Design review of a minibinder against peptidase M15

The target was peptidase M15 from Gammaproteobacteria, and the sequence used may represent one domain of the protein.

Target sequence: MVNHPTQARQHTAGQLTGQETSHLASLAPDGGHPFVHQQMLPAFEALKEAANKAGFDLQIASAFRPFERQLLIWNNKYLGKRPLLDSDSQPLDPSSLTDLEKIHAIMRWSALPGASRHHWGTDIDVYAANCLPEGVQLQLEPWEYQTGGHQAEFSQWLNHHMARFGFYLPYAEDRNGVACEPWHISYFPVSKYLLSQLTPDLLKRTLSQSELAGKSHILENLDSLYTRYIENICEV

Starting design, a 78-residue minibinder: MIYRVEEVTEEDIDELARKYVKRAKEMGYKDVNESLARHLIRFFLEQIRGRKYFAEEEAFKFLESFQVAESTPAEQRR

Computed backbone of the complex, before any changes:
């Protein structure tokens, strides 16, 4: 009995939804955060080395995100404890939104818990630390990576070189789903097998068992939310 | 307090989580709760599998590494 290649790439429900860490390795010397998918580690180190030779101190702003962290973020946004942002990153008035409109506003920038690509450890947000002006904190906003932004040269380099290390941009363009995220790269050799394993049924079960704010509205509309925000990514 | 890794119980995890949440809130971290802390403690235990002992402060340092990342302006705006 030889394991089929697709079995070797199978992940558990917990690994897919950010509830397990058995597929991850720490990048920290002391074994803490950040974590990335263990199969991505050599490719990330090669990308970081190539960036360094090009003059960029490539760093991770966000890597593995736990399910409970994403749930906390979601609930705080839904319940008004964090701002809701429009497509231009400007605050929305939540009192003017229906529950479904609120869900759509959140999903422009944030994943449903269990559906974040950061749960897989294959998807990371990156920047060049030496390009960040002294005293400036990274915001992860599109202007920072666009012409005139402090990450623009790094973004251009990254876009031209990431593919040879196995990385691509799942949110390279705004496809009326998640907004354009030029900082968000994904390790295609692993991540290409994970989206299809994160099925609507798995997500429904995961969300039903959680303390998700807006749960009834989300579950009622999950098939359309899945198509629009989860399945709707850019191609390699 | 020192724990023997192979003897950690669910009650120990709950107590560590409660202690961490109290400590984190006293330090000013706002986005923390016991459910998240328990989850992160389980992650810590997964990562030190094979070790004999750990100190409570090691677990808290591990959990705090996630809190520092969550406190950045980028994370607060998202």
């Amino acid at each position: 009995m030889v394991n089929h290649p697709t079995q070797a790439r199978q992940h558990t429900a917990g690994q897919l939804t950010g509830q397990e860490t058995s597929h991850l390795a720490s990048l920290a010397p002391d074994g803490g955060h950040p974590f990335v998918h263990q199969q991505m580690l050599p490719a990330f180190e090669a990308l970081k080395e190539a960036a360094n030779k090009a003059g960029f101190d490539l760093q991770i702003a966000s890597a593995f995100r736990p399910f409970e962290r994403q749930l906390l973020i979601w609930n705080n946004k839904y319940l008004g404890k964090r701002p809701l942002l429009d497509s231009d990153s400007q605050p929305l008035d939540p009192s003017s939104l229906t529950d479904l409109e609120k869900i759509h506003a959140i999903m422009r920038w944030s994943a449903l818990p269990g559906a974040s690509r950061h749960h897989w450890g294959t998807d990371i947000d990156v920047y060049a630390a030496n390009c960040l002006p002294e005293g400036v904190q990274l915001q992860l906003e599109p202007w920072e990576y666009q012409t005139g932004g402090h990450q623009a040269e790094f973004s251009q380099w990254l876009n031209h070189h990431m593919a040879r290390f196995g990385f691509y941009l799942p949110y390279a363009e705004d496809r009326n789903g998640v907004a354009c995220e030029p900082w968000h790269i994904s390790y295609f050799p692993v991540s290409k097998y994970l989206l299809s394993q994160l099925t609507p049924d798995l997500l429904k079960r995961t969300l039903s068992q959680s303390e998700l704010a807006g749960k009834s509205h989300i579950l009622e509309n999950l098939d359309s939310l899945y198509t629009r925000y989860i399945e709707n990514i850019c191609e390699v | 307090m020192i724990y023997r890794v192979e003897e950690v119980t669910e009650e120990d995890i709950d107590e560590l989580a409660r202690k961490y949440v109290k400590r984190a809130k006293e330090m000013g971290y706002k986005d923390v709760n016991e459910s998240l802390a328990r989850h992160l403690i389980r992650f810590f235990l997964e990562q030190i599998r094979g070790r004999k002992y750990f100190a409570e402060e090691e677990a808290f340092k591990f959990l705090e590494s996630f809190q520092v990342a969550e406190s950045t302006p980028a994370e607060q705006r998202r």

The site on the target included a patch of strand and loop residues around Thr21, Phe35, Phe64 and Pro66, and a helix bearing Glu68, Arg69 and Leu72. Target loops also supplied Arg65, Arg82 and the stretch from Gln137 to Glu141. All structures were computed, and every binding outcome came from a prediction rather than a measurement. Each variant was built on, and compared with, the best design so far, here called the working design.

Variant 1. Once asparagine in place of Ser65 and phenylalanine in place of Glu70 were introduced, predicted binding became tighter. Both positions lay in the binder's third helix. Glu70 had formed a salt bridge with target Arg69, whereas the new ring rested against that arginine and target Pro66. Asn65 lost the serine's hydrogen bond to the backbone of target His33. Added packing may have outweighed the lost polar contacts, but neither mutation was tested alone. Both were carried forward.

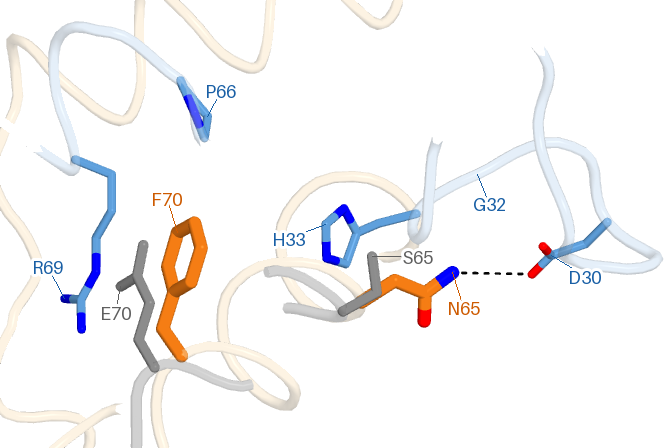
Phenylalanine in place of Glu70 and asparagine in place of Ser65 near target His33, Pro66 and Arg69, with old side chains gray, new ones orange and target residues blue. In every panel, a dashed line is a polar contact in that particular model; the description keeps to bonds found in a majority of the models.

Variant 2. With tyrosine in place of Ala74, the complex was predicted to form about as readily. The alanine, in the fourth helix, already lay against target Gln139 and Leu140. Tyrosine also reached target Leu138 and Ala61, hydrogen bonding to the latter's backbone. The extra contacts brought no clear benefit, and the working design stood.

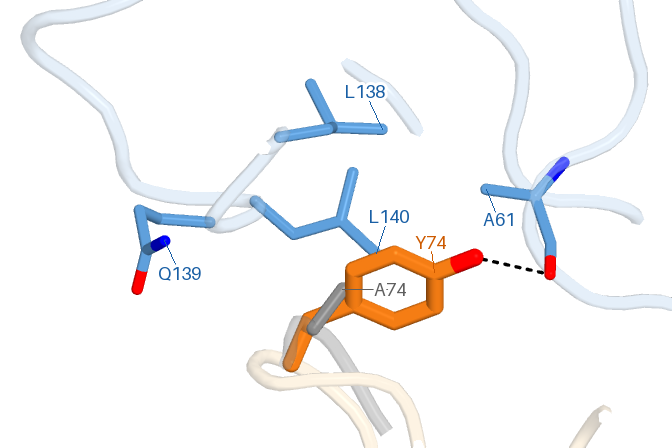
Tyrosine in place of Ala74, with target Ala61, Leu138, Gln139 and Leu140.

Variant 3. Modelled with the target, the variant carrying glycine in place of Lys61 and methionine in place of Ala74 appeared to be a weaker binder. Methionine touched the same target residues as tyrosine had, while position 61 lost only a glancing contact with target Asp30. These contacts did not explain the decline. Glycine may have loosened the third helix, though its effect was not isolated. Neither mutation was kept.

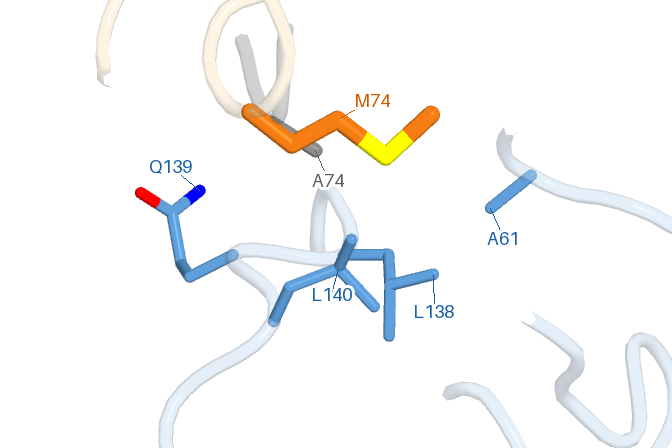
Methionine in place of Ala74, with target Ala61, Leu138, Gln139 and Leu140.

Variant 4. With glutamate in place of Phe70 and methionine in place of Glu75, the design was computed to be a roughly equivalent binder. Glu75, in the fourth helix, had formed salt bridges with target Arg65 and Arg69. Methionine instead lay against target Ser62, with its backbone hydrogen bonded to target Arg82. The restored Glu70 paired with target Arg65, so one charge interaction had changed hands. The working design was unchanged.

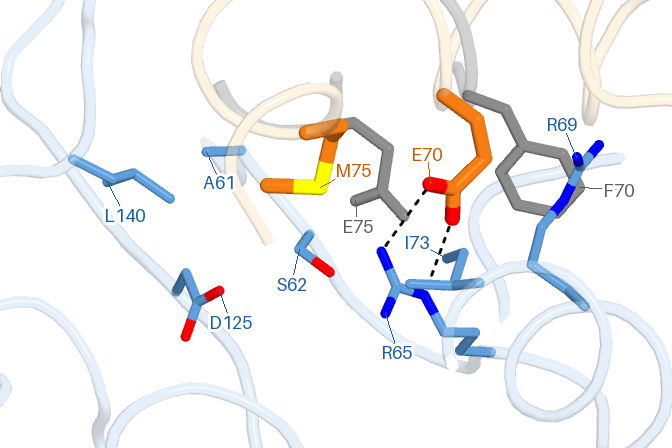
Methionine in place of Glu75 and glutamate in place of Phe70, with target Ser62, Arg65 and Arg69.

Variant 5. For glutamate in place of Asp31, methionine in place of Leu36 and glutamine in place of Glu75, the predicted binding verdict was unfavorable. Loop residue 31 kept its salt bridges to target Arg69 and Arg82, and Met36, in the second helix, extended the leucine's packing to target Leu72. Gln75 exchanged the glutamate's salt bridges for hydrogen bonds to target Ser62 and Arg82. The contacts singled out no cause, and all three mutations were dropped.

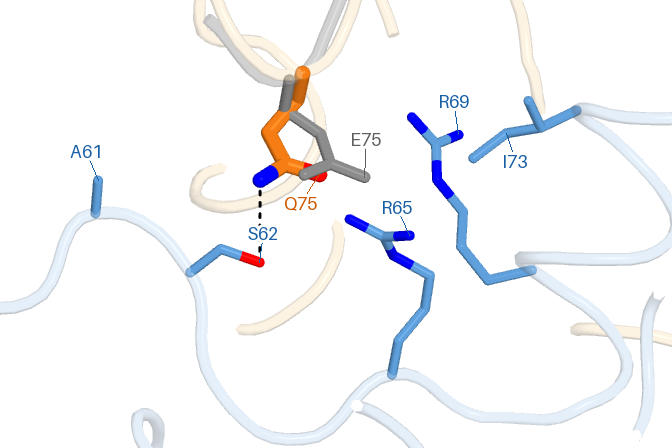
Glutamine in place of Glu75, with target Ser62, Arg65 and Arg69.

Variant 6. Once lysine was introduced in place of Glu75, predicted binding became far weaker. The salt bridges to target Arg65 and Arg69 disappeared, and the lysine only grazed target Leu85, Gln139 and Glu141. Since uncharged methionine had been tolerated in variant 4, repulsion from the arginines was a likelier cause than the lost bridges alone. Glu75 stayed.

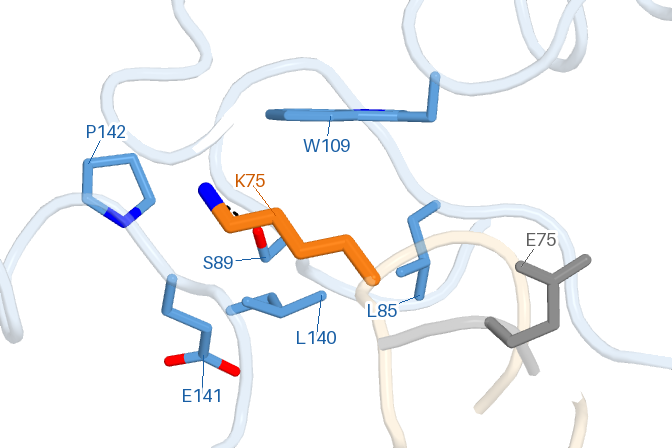
Lysine in place of Glu75, with the old binder laid onto the new pose near target Leu85, Leu140 and Glu141.

Variant 7. With glycine in place of Glu7, alanine in place of Ser35 and arginine in place of Gln47, the complex was predicted to form more readily. In the second helix, Gln47 had hydrogen bonded to target Thr21. Arginine bonded to the backbones of target Thr21 and Leu24 while staying against target Phe35, and binder Glu46 gained a bond to the backbone of target Ser22. Ala35 gave up a hydrogen bond to target Glu68, and loop position 7 had no lasting contact either way. The arginine's longer reach was a plausible but unisolated contributor. All three mutations entered the working design.

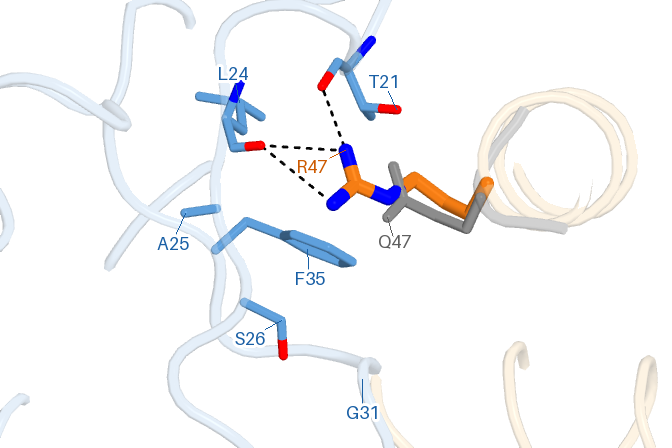
Arginine in place of Gln47, with target Thr21, Leu24 and Phe35.

Variant 8. In the model, the variant with asparagine in place of Leu36, aspartate in place of Gln76 and valine in place of Arg78 appeared to be a much weaker binder. Leu36 had rested against target Glu68 and Arg69, while the backbones of Gln76 and the terminal Arg78 had bonded to target Arg82 and Ser110, respectively. The variant could not be placed reliably on the target, leaving no new contacts to interpret. It was discarded.

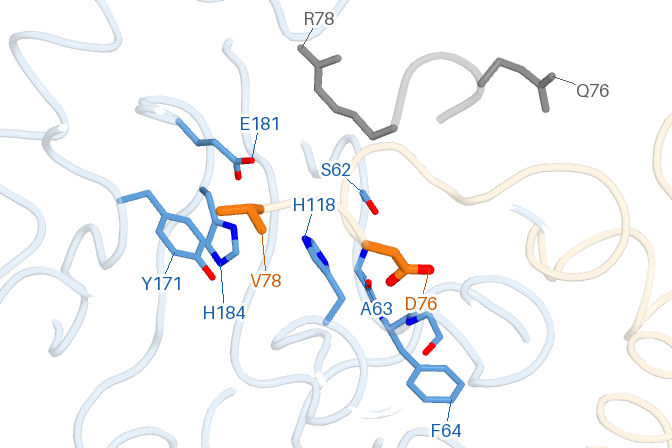
Valine in place of Arg78 and aspartate in place of Gln76, laid onto the earlier design's pose near target Ser62, Phe64 and Arg65.

Variant 9. With valine in place of both Leu36 and Phe66, and tyrosine in place of Pro73, the design was computed to be a far inferior binder. Phe66, in the third helix, had covered target His33, Phe35, Phe64 and Pro66, and Pro73, in the fourth, had touched target Gln137. The smaller, beta-branched valines may have cost both packing and helix stability, but no dependable pose emerged to check this. None was retained.

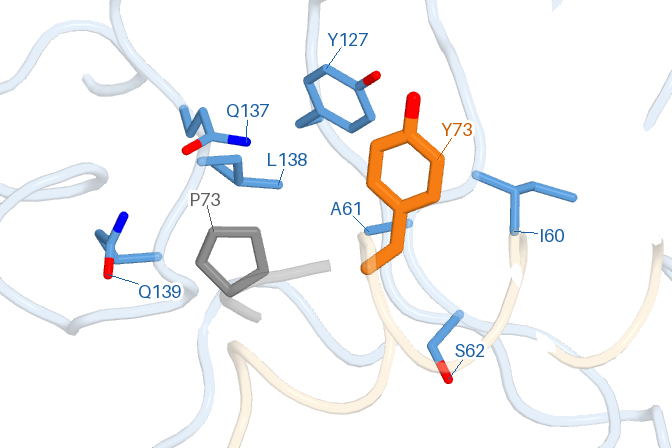
Tyrosine in place of Pro73, laid onto the earlier design's pose near target Gln137, Leu138 and Gln139.

Variant 10. For phenylalanine in place of Glu46, methionine in place of Phe70 and leucine in place of Pro73, the predicted binding verdict was strongly unfavorable. Despite lying near the like charge of target Glu20, binder Glu46 had hydrogen bonded to target Thr21 and Ser22, which a phenyl ring could not do. That loss may have mattered, but the pose was uncertain and the three effects were inseparable. The working design stood.

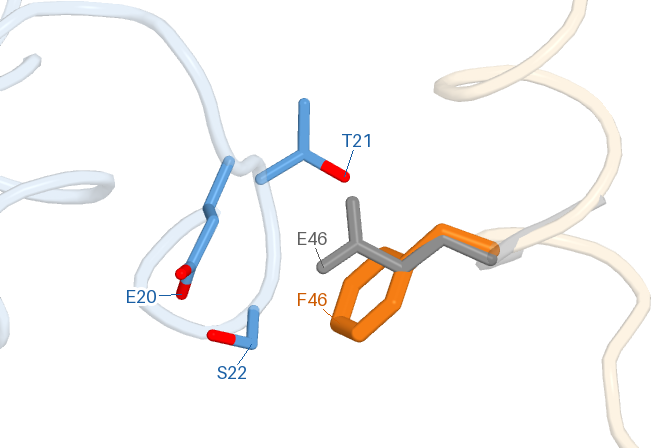
Phenylalanine in place of Glu46, laid onto the earlier design's pose near target Glu20, Thr21 and Ser22.

Variant 11. Once alanine was introduced in place of Phe43, modelled binding became far weaker. From the second helix, the ring had spanned target Gln19, Glu20, Thr21, Phe64 and Pro66, whereas alanine scarcely reached target Thr21. New contacts elsewhere did not compensate, suggesting that this patch needed a large side chain to cover it. Phe43 was kept.

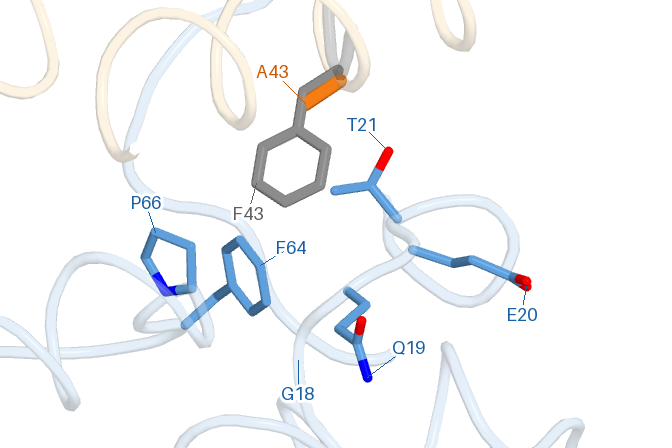
Alanine in place of Phe43, with target Gln19, Thr21, Phe64 and Pro66.

Variant 12. With glutamate in place of Phe70 and alanine in place of Gln76, the complex was predicted to form much less readily. Position 70 lost its contact with target Pro66 and formed a salt bridge with target Arg69, while binder Asp31 lost its own bridge to that arginine. Ala76 preserved the backbone bond to target Arg82. Unlike in variant 4, binder Glu75 was still present, so the acids may have crowded one another, although a cost from Ala76 could not be excluded. Both mutations were dropped.

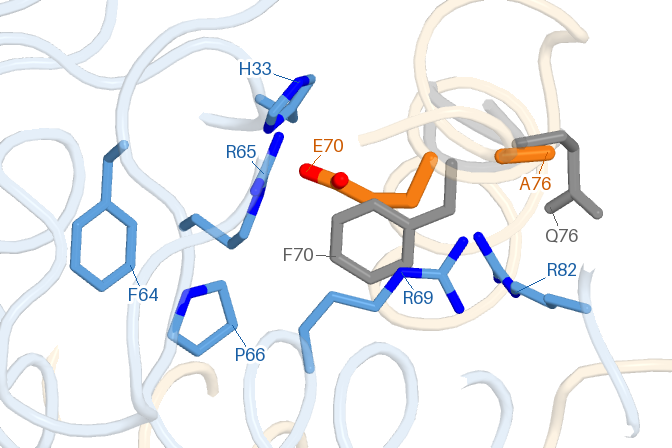
Glutamate in place of Phe70 and alanine in place of Gln76, with target Pro66, Arg69 and Arg82.

Variant 13. Modelled in the complex, the variant with lysine in place of Arg78 seemed little different as a binder. The terminal residue's backbone bond moved from target Ser110 to target Arg82. Lysine paired with target Asp125 but also approached target Arg65, so attraction and repulsion may have cancelled. Arg78 remained.

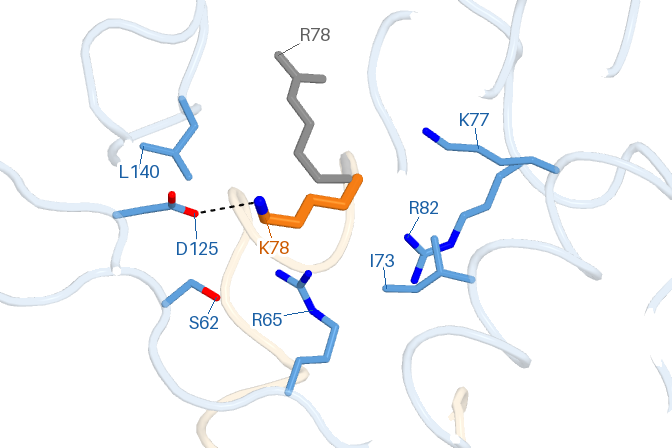
Lysine in place of Arg78, with target Arg65, Arg82 and Asp125.

Variant 14. With aspartate in place of Leu36 and serine in place of Ala69, the design was predicted to be a far inferior binder. Asp36 stayed against target Glu68 and Arg69 and gained a salt bridge to the arginine, but binder Asp31 lost its bridge there and binder Glu46 lost contacts with target Thr21. Binder position 69, in the third helix, made only marginal contact before and after. Burying a charge where leucine had been may have cost more than the bridge repaid, though the serine's share was unknown. Neither was kept.

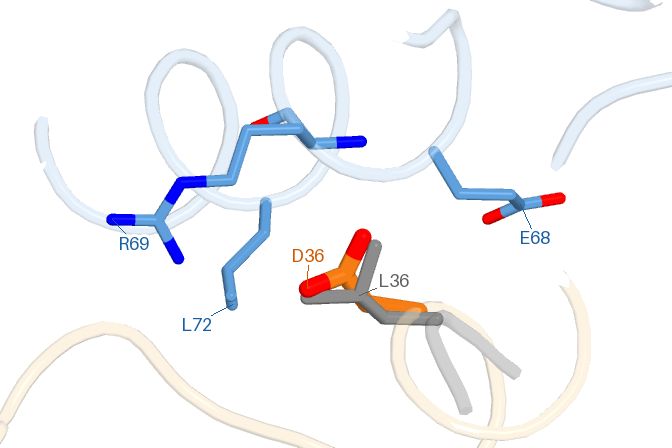
Aspartate in place of Leu36, with target Glu68, Arg69 and Leu72.

Variant 15. For methionine in place of Glu75, this time alone, the predicted binding verdict was neutral. Packing against target Ser62 and a backbone bond to target Arg82 again replaced the salt bridges to target Arg65 and Arg69. Those bridges therefore seemed replaceable. The working design kept the glutamate.

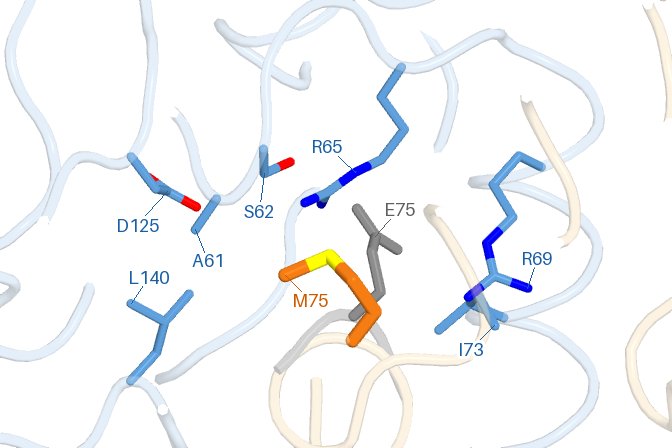
Methionine in place of Glu75, with target Ser62, Arg65 and Arg69.

Variant 16. Once lysine in place of Val32 and isoleucine in place of Phe43 were introduced, predicted binding became much weaker. Val32, in a loop, had only brushed target Leu72, whereas Phe43 had covered the patch around target Phe64. No trustworthy pose was obtained. Isoleucine may have been a poor substitute for the flat ring, in keeping with variant 11, but the lysine could also have contributed. Both were set aside.

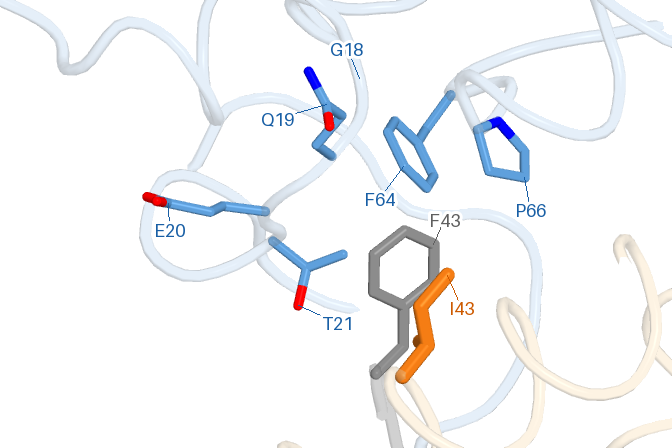
Isoleucine in place of Phe43, with target Gln19, Thr21, Phe64 and Pro66.

Variant 17. With phenylalanine in place of His39, the complex was predicted to form more readily. The histidine, in the second helix, had touched target Gln19, Phe67 and Glu68 and bonded to the backbone of the last. Phenylalanine instead settled against target Gln19, Thr21, Phe64 and Pro66. One turn away, binder Phe43 gave up target Gln19, Glu20 and Pro66 and gained target Phe35. Two nonpolar rings apparently covered the patch better than one, and the mutation was adopted.

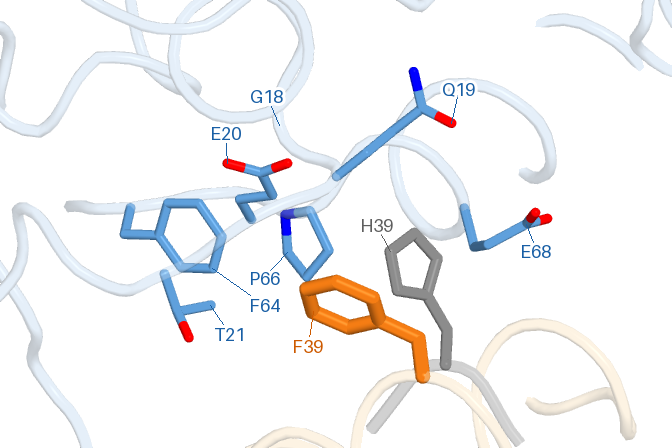
Phenylalanine in place of His39, with target Gln19, Thr21, Phe64, Pro66 and Glu68.

Variant 17 was the best design overall, with a confidently modelled interface and far better predicted binding than the start. It carried Gly7, Ala35, Phe39, Arg47, Asn65 and Phe70.

Final design: MIYRVEGVTEEDIDELARKYVKRAKEMGYKDVNEALARFLIRFFLERIRGRKYFAEEEAFKFLENFQVAFSTPAEQRR

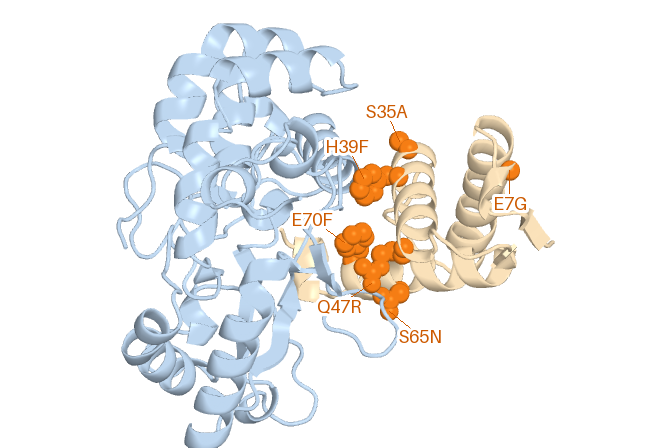
The whole final complex, with the target pale blue, the binder pale orange and side chains that differ from the start as orange spheres.

The predictions most clearly favored aromatic cover of the target patch formed by Thr21, Phe35, Phe64 and Pro66. Single mutations supported phenylalanine at binder positions 39 and 43, and binder Phe62 and Phe66 also lay against target Phe35. Evidence from combined mutations was less direct. It favored leucine at binder position 36 and phenylalanine at 70, both against target Arg69, and a hydrogen-bonding glutamate at 46 beside target Thr21. Binder Arg47 also arrived in a favorable group, though it retained only its packing against target Phe35 in the final model.

Near target Arg65, Arg69 and Arg82, the favored design kept acidic Asp31 and Glu75, but methionine served about as well at 75. Enlarging binder Ala74 offered no predicted gain. The predictions argued against lysine at binder position 75 and against removing the ring at 43. More tentatively, they disfavored a short or polar side chain at 36 and an additional acid at 70 while Glu75 was present.